# An antibody Fv against ribosomal protein uL29

The target is uL29, a protein of the large ribosomal subunit, here from Bacteroidota. The site is mostly helical and mixes acidic and basic side chains with small hydrophobic patches.

Target sequence: MKNSEIQALSESEIIERIAAEQEKLTKLRFAHAISPIENPNRISETRKLIARLKTFLTAKQLAK

Starting Fv: VH: QVQLVQSGAEVKKPGSSVKVSCKASGGSLSKYTVSWVRQAPGQGLEYLGEVDVRFGTANYNKKFKGRVTITADKSTSTAYMELSSLRSEDTAVYYCAREGEYTGGDGGPMAYWGQGTMVTVSS VL: DVVMTQSPLSLPVTLGQPASISCRSSQSFVSPEGISYINWFQQRPGQSPRRLIYKGSNRASGVPDRFSGSGSGTDFTLKISRVEAEDVGVYYCMQDLVPPYTFGQGTKLEIK

Here is the predicted structure of the unmutated complex.
Amino acid sequence: MKNSEIQALSESEIIERIAAEQEKLTKLRFAHAISPIENPNRISETRKLIARLKTFLTAKQLAK
Amino acid sequence: QVQLVQSGAEVKKPGSSVKVSCKASGGSLSKYTVSWVRQAPGQGLEYLGEVDVRFGTANYNKKFKGRVTITADKSTSTAYMELSSLRSEDTAVYYCAREGEYTGGDGGPMAYWGQGTMVTVSS
Amino acid sequence: DVVMTQSPLSLPVTLGQPASISCRSSQSFVSPEGISYINWFQQRPGQSPRRLIYKGSNRASGVPDRFSGSGSGTDFTLKISRVEAEDVGVYYCMQDLVPPYTFGQGTKLEIK
């Protein structure tokens, strides 16, 4: 997901996206512990996306 | 409310391909996983695969061995499933389903279902 | 692939009585945090499937509270506390942890 796409999201859309990515990360970590995943980079990519989403959320909140 | 509307019924010859569309209204697909499930007449549910619209990545049930392609178009909120090299045993109703929203605690798989698309493969 | 086995496959029930449907998996789907990756769906005659339960025990929005899900390890249960006429249909469990995601065979609930 590009930074321009995140910047176009509303505050509520960013909050929903963080919640969705956190749930998927929890599931990915558990699935990986039980059985190898086909894309081992998905955990790292999901973590990095959550961090970027949180940064943009903070910026939108401070701009109020 | 999210509503998923699928393309109409299709009658196909063996060896051809079918592409079924699934369009969201009252919501979006762009942040969500869309899954495809089929049901042969009088039979149970069978998972075909899914597309993670966020990353544009797809996972497929290996039983279909590359005959299934699942894609999405974020700009039109439409997902697609294409099944190639059709056989008579591919006659089924094909459903799309979107995962739920995570804020509000109603997340998880296959929360909203399309009406189904009957695909008939007749020899 | 993970096998999901439902029992019974046919469940005749008297109106107003409880019903119970079992789903057994070939592999555990309960995380250390207690999250079950087991879901339940209802398919009324001639309709699309409808999600009833997700994450083992969470009731989906709009689903009556007479439906409940429970279980741990490899054994999971869908309960209907008081069966109503609109509950007629086929019920499926599904695991969504290990691809490919797999459904049970279905349990057909009928009114006696």
């Amino acid at each position: 997901m590009k930074n321009s796409e995140i910047q176009a999201l509303s505050e509520s859309e960013i909050i929903e996206r963080i919640a969705a990515e956190q749930e998927k990360l929890t599931k990915l970590r558990f699935a990986h512990a039980i059985s190898p995943i086909e894309n081992p980079n998905r955990i790292s990519e999901t973590r990095k996306l959550i961090a970027r989403l949180k940064t943009f959320l903070t910026a939108k909140q401070l701009a109020k | 409310q999210v509503q998923l509307v699928q393309s109409g019924a299709e009658v196909k010859k063996p060896g051809s391909s079918v592409k079924v569309s699934c369009k969201a209204s009252g919501g979006s697909l762009s942040k969500y996983t869309v899954s495809w499930v089929r049901q042969a007449p009088g039979q149970g549910l069978e998972y075909l695969g899914e597309v993670d619209v966020r990353f544009g990545t797809a996972n497929y049930n290996k039983k279909f061995k590359g005959r299934v392609t699942i894609t999405a178009d974020k700009s039109t909120s439409t997902a697609y499933m294409e099944l190639s090299s059709l056989r008579s045993e591919d006659t089924a109703v094909y459903y799309c389903a979107r995962e739920g929203e995570y804020t509000g605690g109603d997340g998880g798989p296959m929360a909203y279902w399309g009406q189904g698309t009957m695909v008939t493969v007749s020899s | 692939d993970v096998v999901m086995t439902q029992s019974p496959l046919s469940l005749p029930v008297t109106l107003g009585q409880p019903a119970s449907i079992s789903c057994r998996s070939s592999q555990s789907f309960v995380s250390p945090e207690g999250i079950s990756y087991i879901n339940w769906f209802q398919q009324r005659p001639g309709q699309s499937p409808r999600r009833l339960i997700y994450k083992g025990s969470n009731r989906a929005s709009g689903v009556p509270d007479r439906f409940s899900g429970s279980g741990s390890g490899t054994d999971f249960t869908l309960k209907i506390s008081r069966v109503e006429a609109e509950d007629v249909g086929v019920y499926y469990c599904m695991q969504d942890l290990v691809p490919p995601y797999t459904f049970g065979q279905g349990t057909k609930l009928e009114i006696k």

Binder residues carry H: for the heavy chain or L: for the light chain, and target residues have no prefix. Numbering is sequential along each chain, not by an antibody scheme. All structures are models, and the effects on binding are computed from them rather than measured. Each trial mutates the baseline, the best design so far, and its mutations are kept only where stated.

## The heavy-chain loops and CDR-L1

Q: Trial 1 combines H:T33W and H:Y102H. H:Thr33 in CDR-H1 hydrogen-bonds to Lys24, while H:Tyr102 in CDR-H3 lies against Ala19, Ala20 and Glu23 and makes a backbone hydrogen bond with Glu16. What happens?

A: The variant scores about level with the baseline. The tryptophan only grazes Lys24, and the histidine rests on Glu16 and Ala20. New salt bridges, H:Lys31 to Glu16 and H:Asp52 to Arg17, may offset the lost contacts.

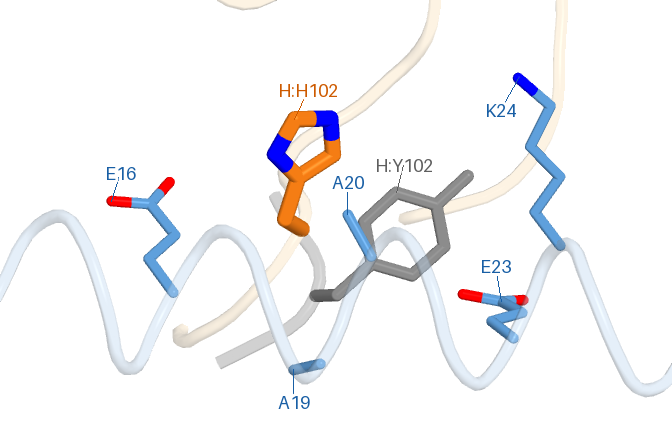
H:Y102H, with the old side chain gray, the new one orange, and target Glu16, Ala19, Ala20, Glu23 and Lys24 blue. Here and below, any dashes link polar atoms that lie close in one sampled model; only those that persist from model to model count as bonds in the text.

Q: H:Ser30 in CDR-H1 just brushes Arg17. What does H:S30D do in trial 2?

A: The modelled interaction is essentially unchanged. The aspartate finds no lasting partner, probably because it sits too far out to pair with Arg17.

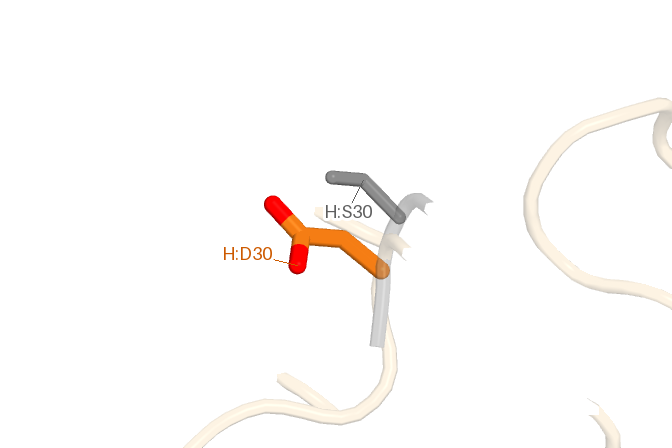
H:S30D, with no target residue near enough to draw.

Q: Trial 3 makes H:E101N, H:Y102A and L:S31W. H:Glu101 hardly reaches Glu16, H:Tyr102 covers Ala19, Ala20 and Glu23, and L:Ser31 in CDR-L1 meets Phe30. How does it fare?

A: It scores below the baseline, and the model cannot place it reliably. Losing the tyrosine ring could uncover the alanines, and tryptophan could crowd Phe30, but neither effect is isolated.

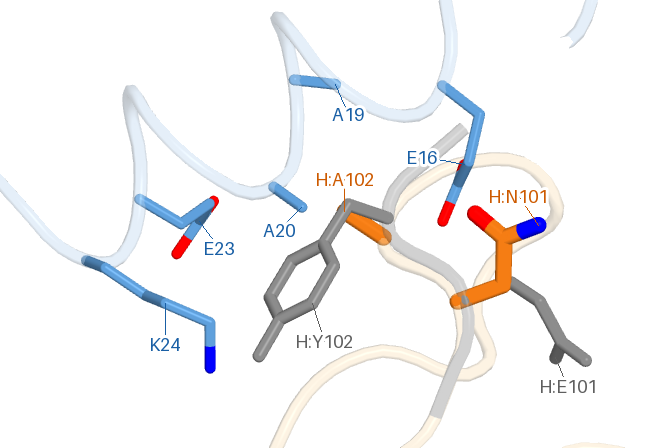
H:Y102A and H:E101N, overlaid on the baseline pose beside Glu16, Ala19, Ala20 and Glu23.

## CDR-L3 and the heavy-chain hydrogen bonds

Q: In CDR-L3, L:Leu97 touches Phe30 and Ala31, and L:Tyr101 hydrogen-bonds to Lys27. What follows from L:L97N with L:Y101W in trial 4?

A: The modelled interaction gets weaker, and the pose is uncertain. Asparagine may suit the hydrophobic patch poorly, and tryptophan lacks a hydroxyl to offer Lys27.

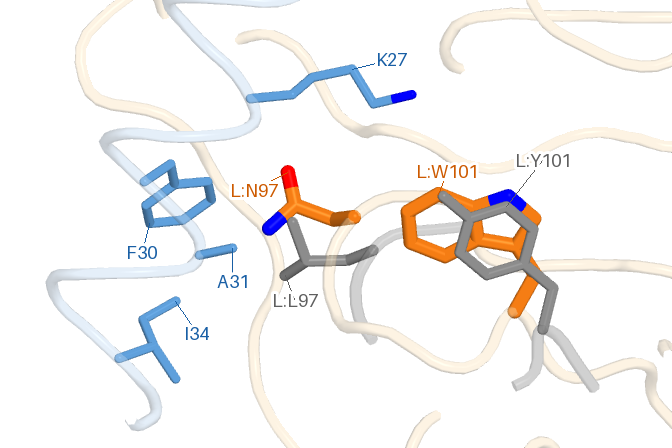
L:L97N and L:Y101W near Lys27, Phe30, Ala31 and Ile34.

Q: Trial 5 brings H:Y32L, H:T103A and L:L97R. H:Tyr32 and H:Thr103 hydrogen-bond to Glu16, the threonine also contacts Ile15, and L:Leu97 sits against Phe30 and Ala31. What is the result?

A: The design scores below the baseline, with no dependable pose. Removing hydroxyls near Glu16 and placing a charge by Phe30 are both plausible costs.

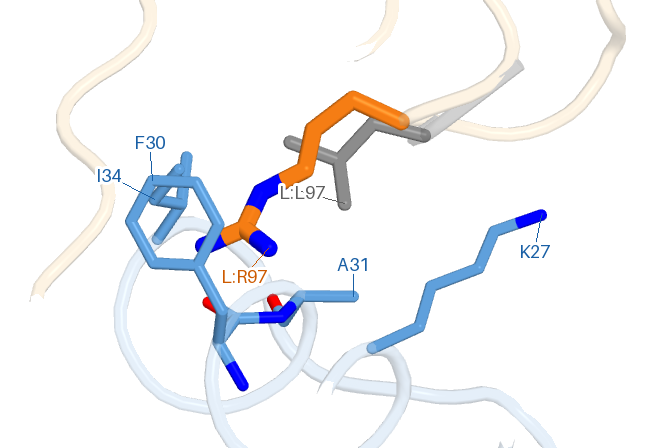
L:L97R, overlaid on the baseline pose beside Lys27, Phe30, Ala31 and Ile34.

## CDR-H1 and CDR-H2

Q: Trial 6 pairs H:S30R, at the fringe of Arg17, with H:D52G, where the CDR-H2 aspartate forms a salt bridge with Arg42. Which way does the prediction move?

A: The modelled interaction weakens, and no clear binding geometry emerges. Both mutations make the binder more positive near target arginines, which may be unfavorable. Glycine could also loosen the loop.

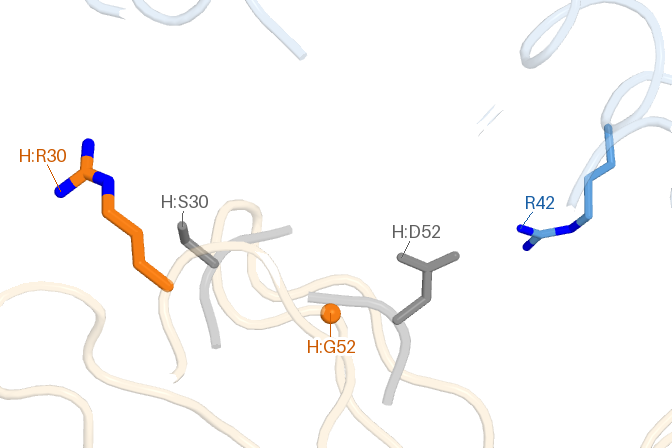
H:D52G and H:S30R, shown with Arg42.

Q: Trial 7 makes H:T33D alone, replacing the threonine that hydrogen-bonds to Lys24. What is the effect?

A: The modelled interaction gets much stronger, and this design becomes the baseline. H:Asp33 forms a salt bridge with Arg42. A carboxylate probably suits this basic stretch well enough to outweigh the loss of H:Tyr32's hydrogen bond and some packing by H:Arg54.

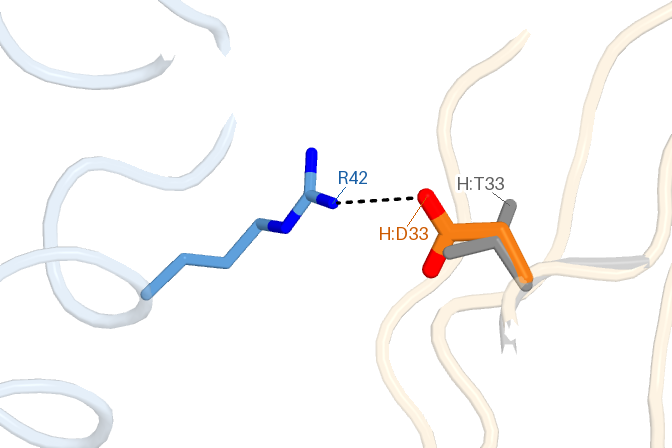
H:T33D beside Arg42, with the previous binder overlaid on the new pose.

Q: Trial 8 combines H:D52I and H:R54L. H:Asp52 pairs with Arg42. H:Arg54 pairs with Glu21 and hydrogen-bonds to Thr46, close to the positive Lys24 and Arg42. How do hydrophobic replacements compare?

A: They score above the baseline, and both are carried forward. H:Ile52 lies against Arg42, H:Leu54 meets Met1 and Arg17, and H:Tyr32 regains its bond to Glu16. Relief of charge repulsion is a likely contributor, though neither mutation is tested alone.

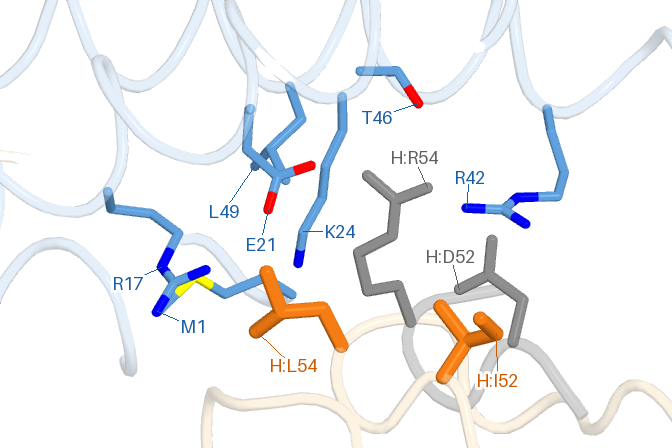
H:R54L and H:D52I among Met1, Arg17, Glu21, Lys24, Arg42 and Thr46.

## The helix face from Ile15 to Lys24

Q: H:Gly100 in CDR-H3 skims Glu16, and L:Lys55 in CDR-L2 forms a salt bridge with Glu23. What do H:G100H and L:K55I do in trial 9?

A: The variant scores far below the baseline and cannot be positioned with confidence. Isoleucine cannot keep the salt bridge, and histidine may not fit where glycine does. Either could be responsible.

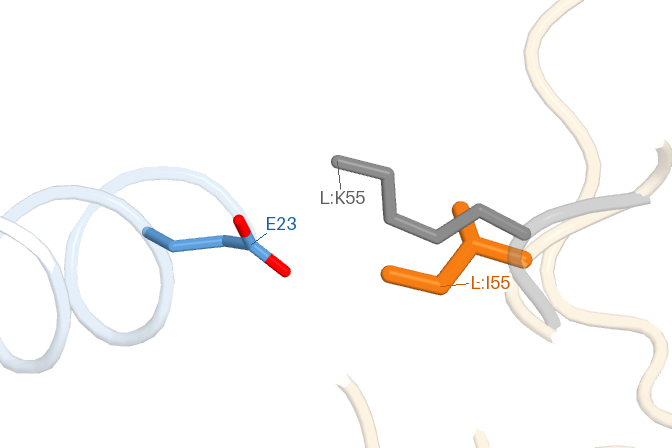
L:K55I, overlaid on the baseline pose next to Glu23.

Q: H:Thr103 nestles against Ile15 and Glu16, with both side-chain and backbone hydrogen bonds to the glutamate. How does H:T103L perform in trial 10?

A: The modelled interaction gets weaker. Leucine preserves the packing and the backbone bond but loses the side-chain bond, which suggests that the threonine hydroxyl matters to Glu16.

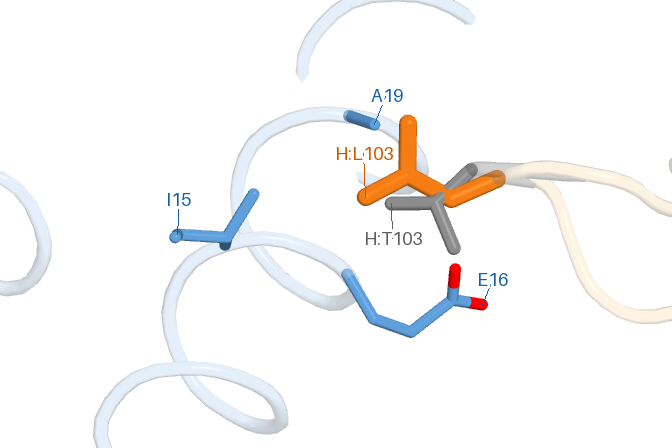
H:T103L with Ile15, Glu16 and Ala19.

Q: H:Tyr32 leans on Glu16 and also hydrogen-bonds to it. What comes of H:Y32N in trial 11?

A: The variant roughly ties with the baseline. Asparagine leaves Glu16 and scarcely reaches Arg17, while H:Glu101 comes near the like-charged Glu16. A new salt bridge from H:Glu99 to Arg17 may compensate.

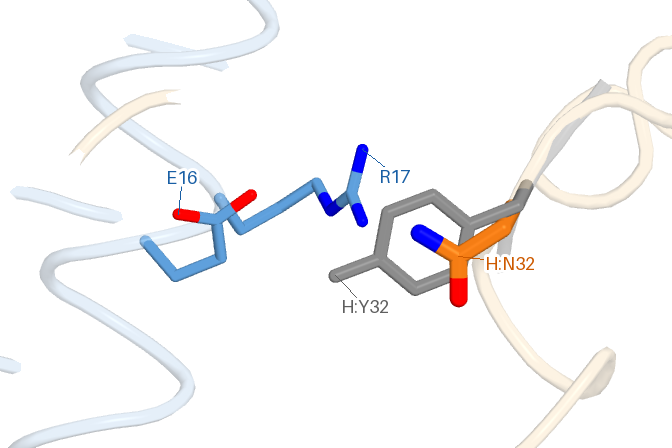
H:Y32N with Glu16 and Arg17.

Q: Trial 12 joins H:E99D, H:T103L and L:E33S. H:Glu99 pairs with Lys24, H:Thr103 engages Ile15 and Glu16, and L:Glu33 only grazes Thr26. Where does it land?

A: It scores below the baseline. The pose shifts, and neither H:Asp99 nor L:Ser33 holds a steady contact. The leucine touches Ile15 and Ala19 and keeps the backbone bond to Glu16. H:T103L is already unfavorable alone, and aspartate may be too short to reach Lys24.

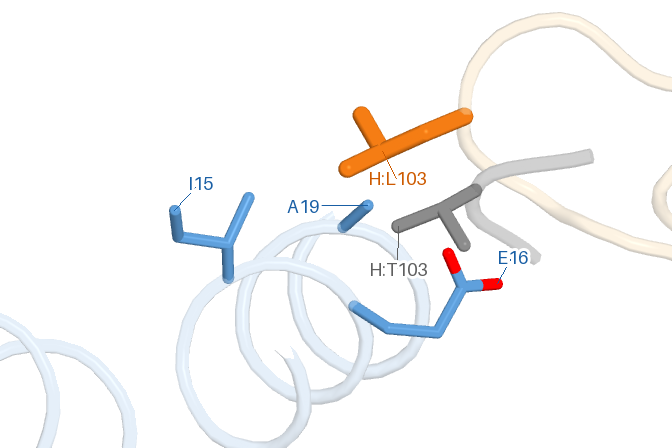
H:T103L in the combined variant, beside Ile15, Glu16 and Ala19.

## The heavy-chain surface around Glu16 and Arg17

Q: In the current baseline, H:Asp33 makes its salt bridge with Lys24. What happens when trial 13 restores threonine with H:D33T?

A: The modelled interaction weakens. The binder shifts, the threonine only brushes Arg17, and H:Ile52 leaves Arg42. This supports the inference that negative charge is useful here.

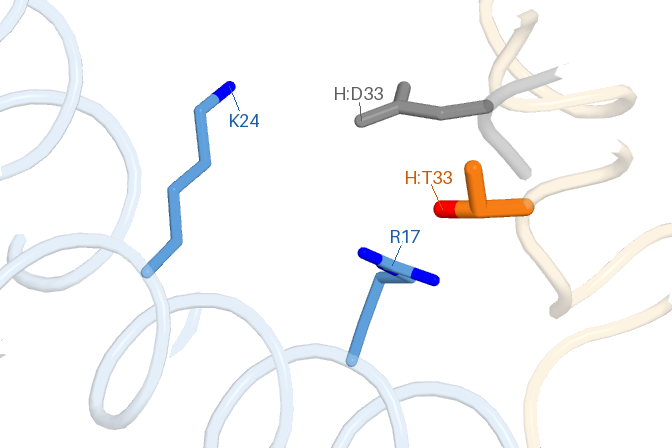
H:D33T with Arg17 and Lys24.

Q: Trial 14 makes H:Y32K, where tyrosine bonds to Glu16, and H:F55N, where the CDR-H2 phenylalanine rests on Glu45. How does the pair do?

A: It scores below the baseline, even though H:Lys32 forms a salt bridge with Glu16. H:Asn55 makes only glancing contact with Met1, so lost aromatic packing may outweigh the new charge pair.

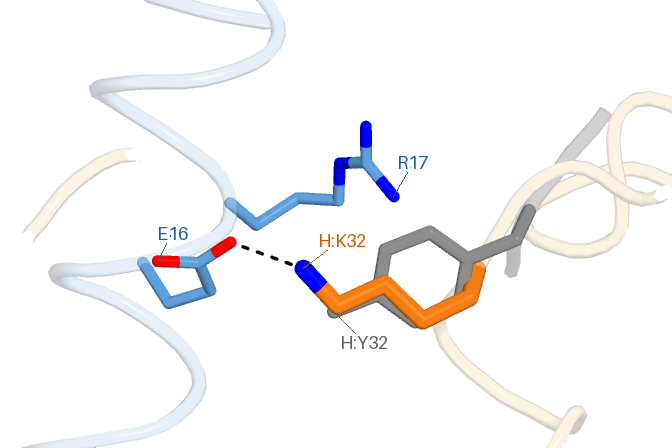
H:Y32K with Glu16 and Arg17.

Q: Trial 15 removes hydroxyls through H:Y32F and H:Y102F. H:Tyr32 bonds to Glu16, while H:Tyr102 has a backbone bond with Glu16 and covers Ala19, Ala20, Glu23 and Lys24. What results?

A: The modelled interaction gets much weaker. H:Phe32 has no stable contact. H:Phe102 keeps most of the packing, but both it and H:Thr103 lose their backbone bonds with Glu16. Since H:Y32N is tolerated, the wider loss of bonding around Glu16 is the likelier cause.

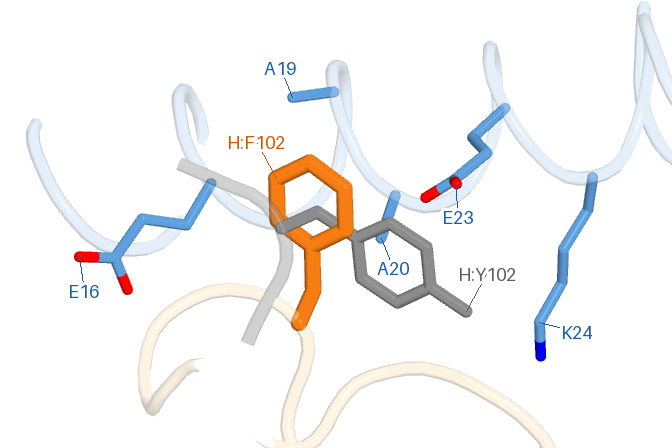
H:Y102F with Glu16, Ala19, Ala20, Glu23 and Lys24.

Q: Trial 16 combines H:F55T, H:E101S and L:V30L. H:Phe55 contacts Glu45, while H:Glu101 and L:Val30 hardly touch Glu16 and Phe30, respectively. What is predicted?

A: The design scores far below the baseline. H:Thr55 meets Leu49, H:Ser101 hydrogen-bonds to Glu16, and L:Leu30 stays marginal. These contacts do not explain the drop, though the loss of H:Glu99's salt bridge with Lys24 might contribute.

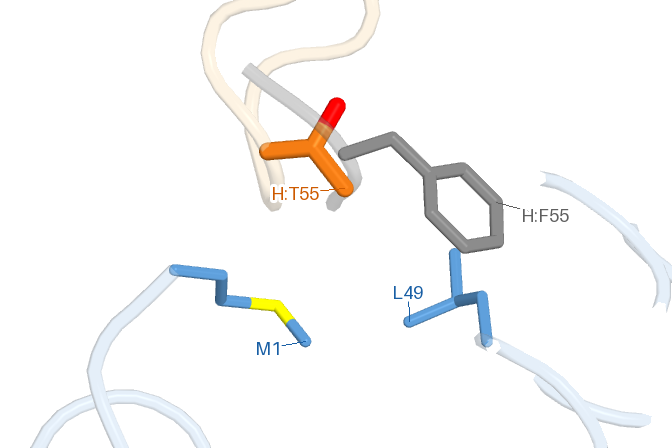
H:F55T near Met1 and Leu49, with the baseline overlaid on the new pose.

Q: Trial 17 makes H:D33Q, H:G100A and H:Y102N. H:Asp33 pairs with Lys24, H:Gly100 skims Glu16, and H:Tyr102 spans the helix face from Glu16 to Lys24. How does it compare?

A: A much weaker modelled interaction results, with a shifted pose. Glutamine only grazes Arg17 and Lys24, alanine has no steady partner, and asparagine retains just Ala20 and the backbone bond with Glu16. The losses of charge and ring surface probably add up.

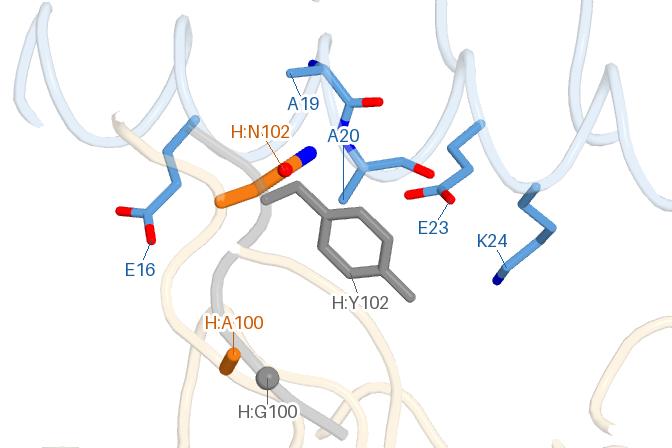
H:Y102N and H:G100A with Glu16, Ala19, Ala20, Glu23 and Lys24.

Q: Trial 18 brings H:K31V, H:I52D and L:F29L. H:Lys31 touches Met1 and Leu9 and has a backbone bond with Arg17, H:Ile52 lies on Arg42, and L:Phe29 hardly reaches Phe30. What happens?

A: The modelled interaction gets stronger, and all three mutations are kept. H:Val31 fits against Leu9, Glu13, Glu16 and Arg17. H:Asp52 pairs with Arg17 despite the nearby Glu21, and L:Leu29 remains peripheral. H:Ser30 gains a hydrogen bond to Glu13, and H:Leu54 reaches Glu5 and Leu9. Both the packing and the salt bridge may help, but their shares cannot be separated.

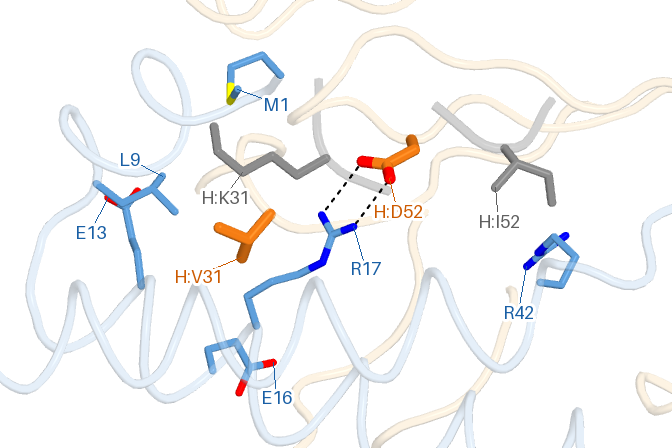
H:K31V and H:I52D among Met1, Leu9, Glu13, Glu16, Arg17 and Arg42.

## The whole interface

The best design comes from trial 18, and its predicted interaction is far stronger than the starting one, with a confidently modelled interface. It carries H:K31V, H:T33D, H:R54L and L:F29L, while H:Asp52 is back to its original identity.

Final Fv: VH: QVQLVQSGAEVKKPGSSVKVSCKASGGSLSVYDVSWVRQAPGQGLEYLGEVDVLFGTANYNKKFKGRVTITADKSTSTAYMELSSLRSEDTAVYYCAREGEYTGGDGGPMAYWGQGTMVTVSS VL: DVVMTQSPLSLPVTLGQPASISCRSSQSLVSPEGISYINWFQQRPGQSPRRLIYKGSNRASGVPDRFSGSGSGTDFTLKISRVEAEDVGVYYCMQDLVPPYTFGQGTKLEIK

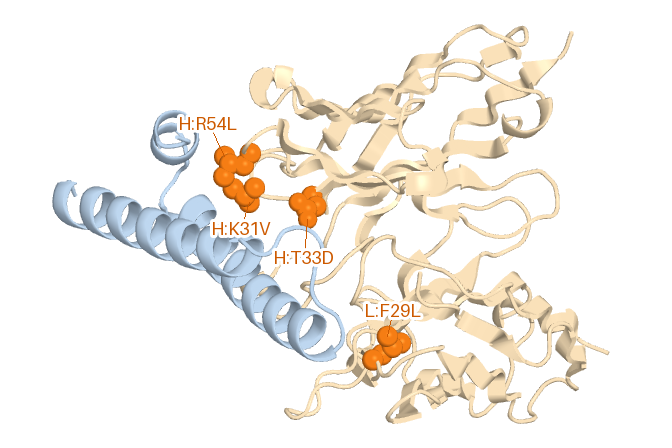
The final complex, with the target pale blue, the binder pale orange and side chains that differ from the start as orange spheres.

The predictions favor acidic side chains facing the target's Arg17, Lys24 and Arg42. The clearest case is H:Asp33, tested alone in both directions. H:Glu99 joins it at Lys24, and H:Asp52 pairs with Arg17, although isoleucine also serves there in one improved design. Compact hydrophobic residues, H:Val31 and H:Leu54, appear to suit the surface around Leu9, on evidence from combined mutations only.

Around Glu16, the models favor the hydroxyl of H:Thr103 and the ring and hydrogen bonding of H:Tyr102, whereas H:Tyr32 is more replaceable. Less direct evidence supports an aromatic H:Phe55, a hydrophobic L:Leu97 against Phe30, and a positive L:Lys55 opposite Glu23. L:Tyr37 and L:Asp96 hold Lys27 in the model but are untested.

The changes to avoid, by these predictions, are adding positive charge near the basic cluster, stripping hydrogen bonds from CDR-H3 at Glu16, and putting polar residues against the Phe30 patch.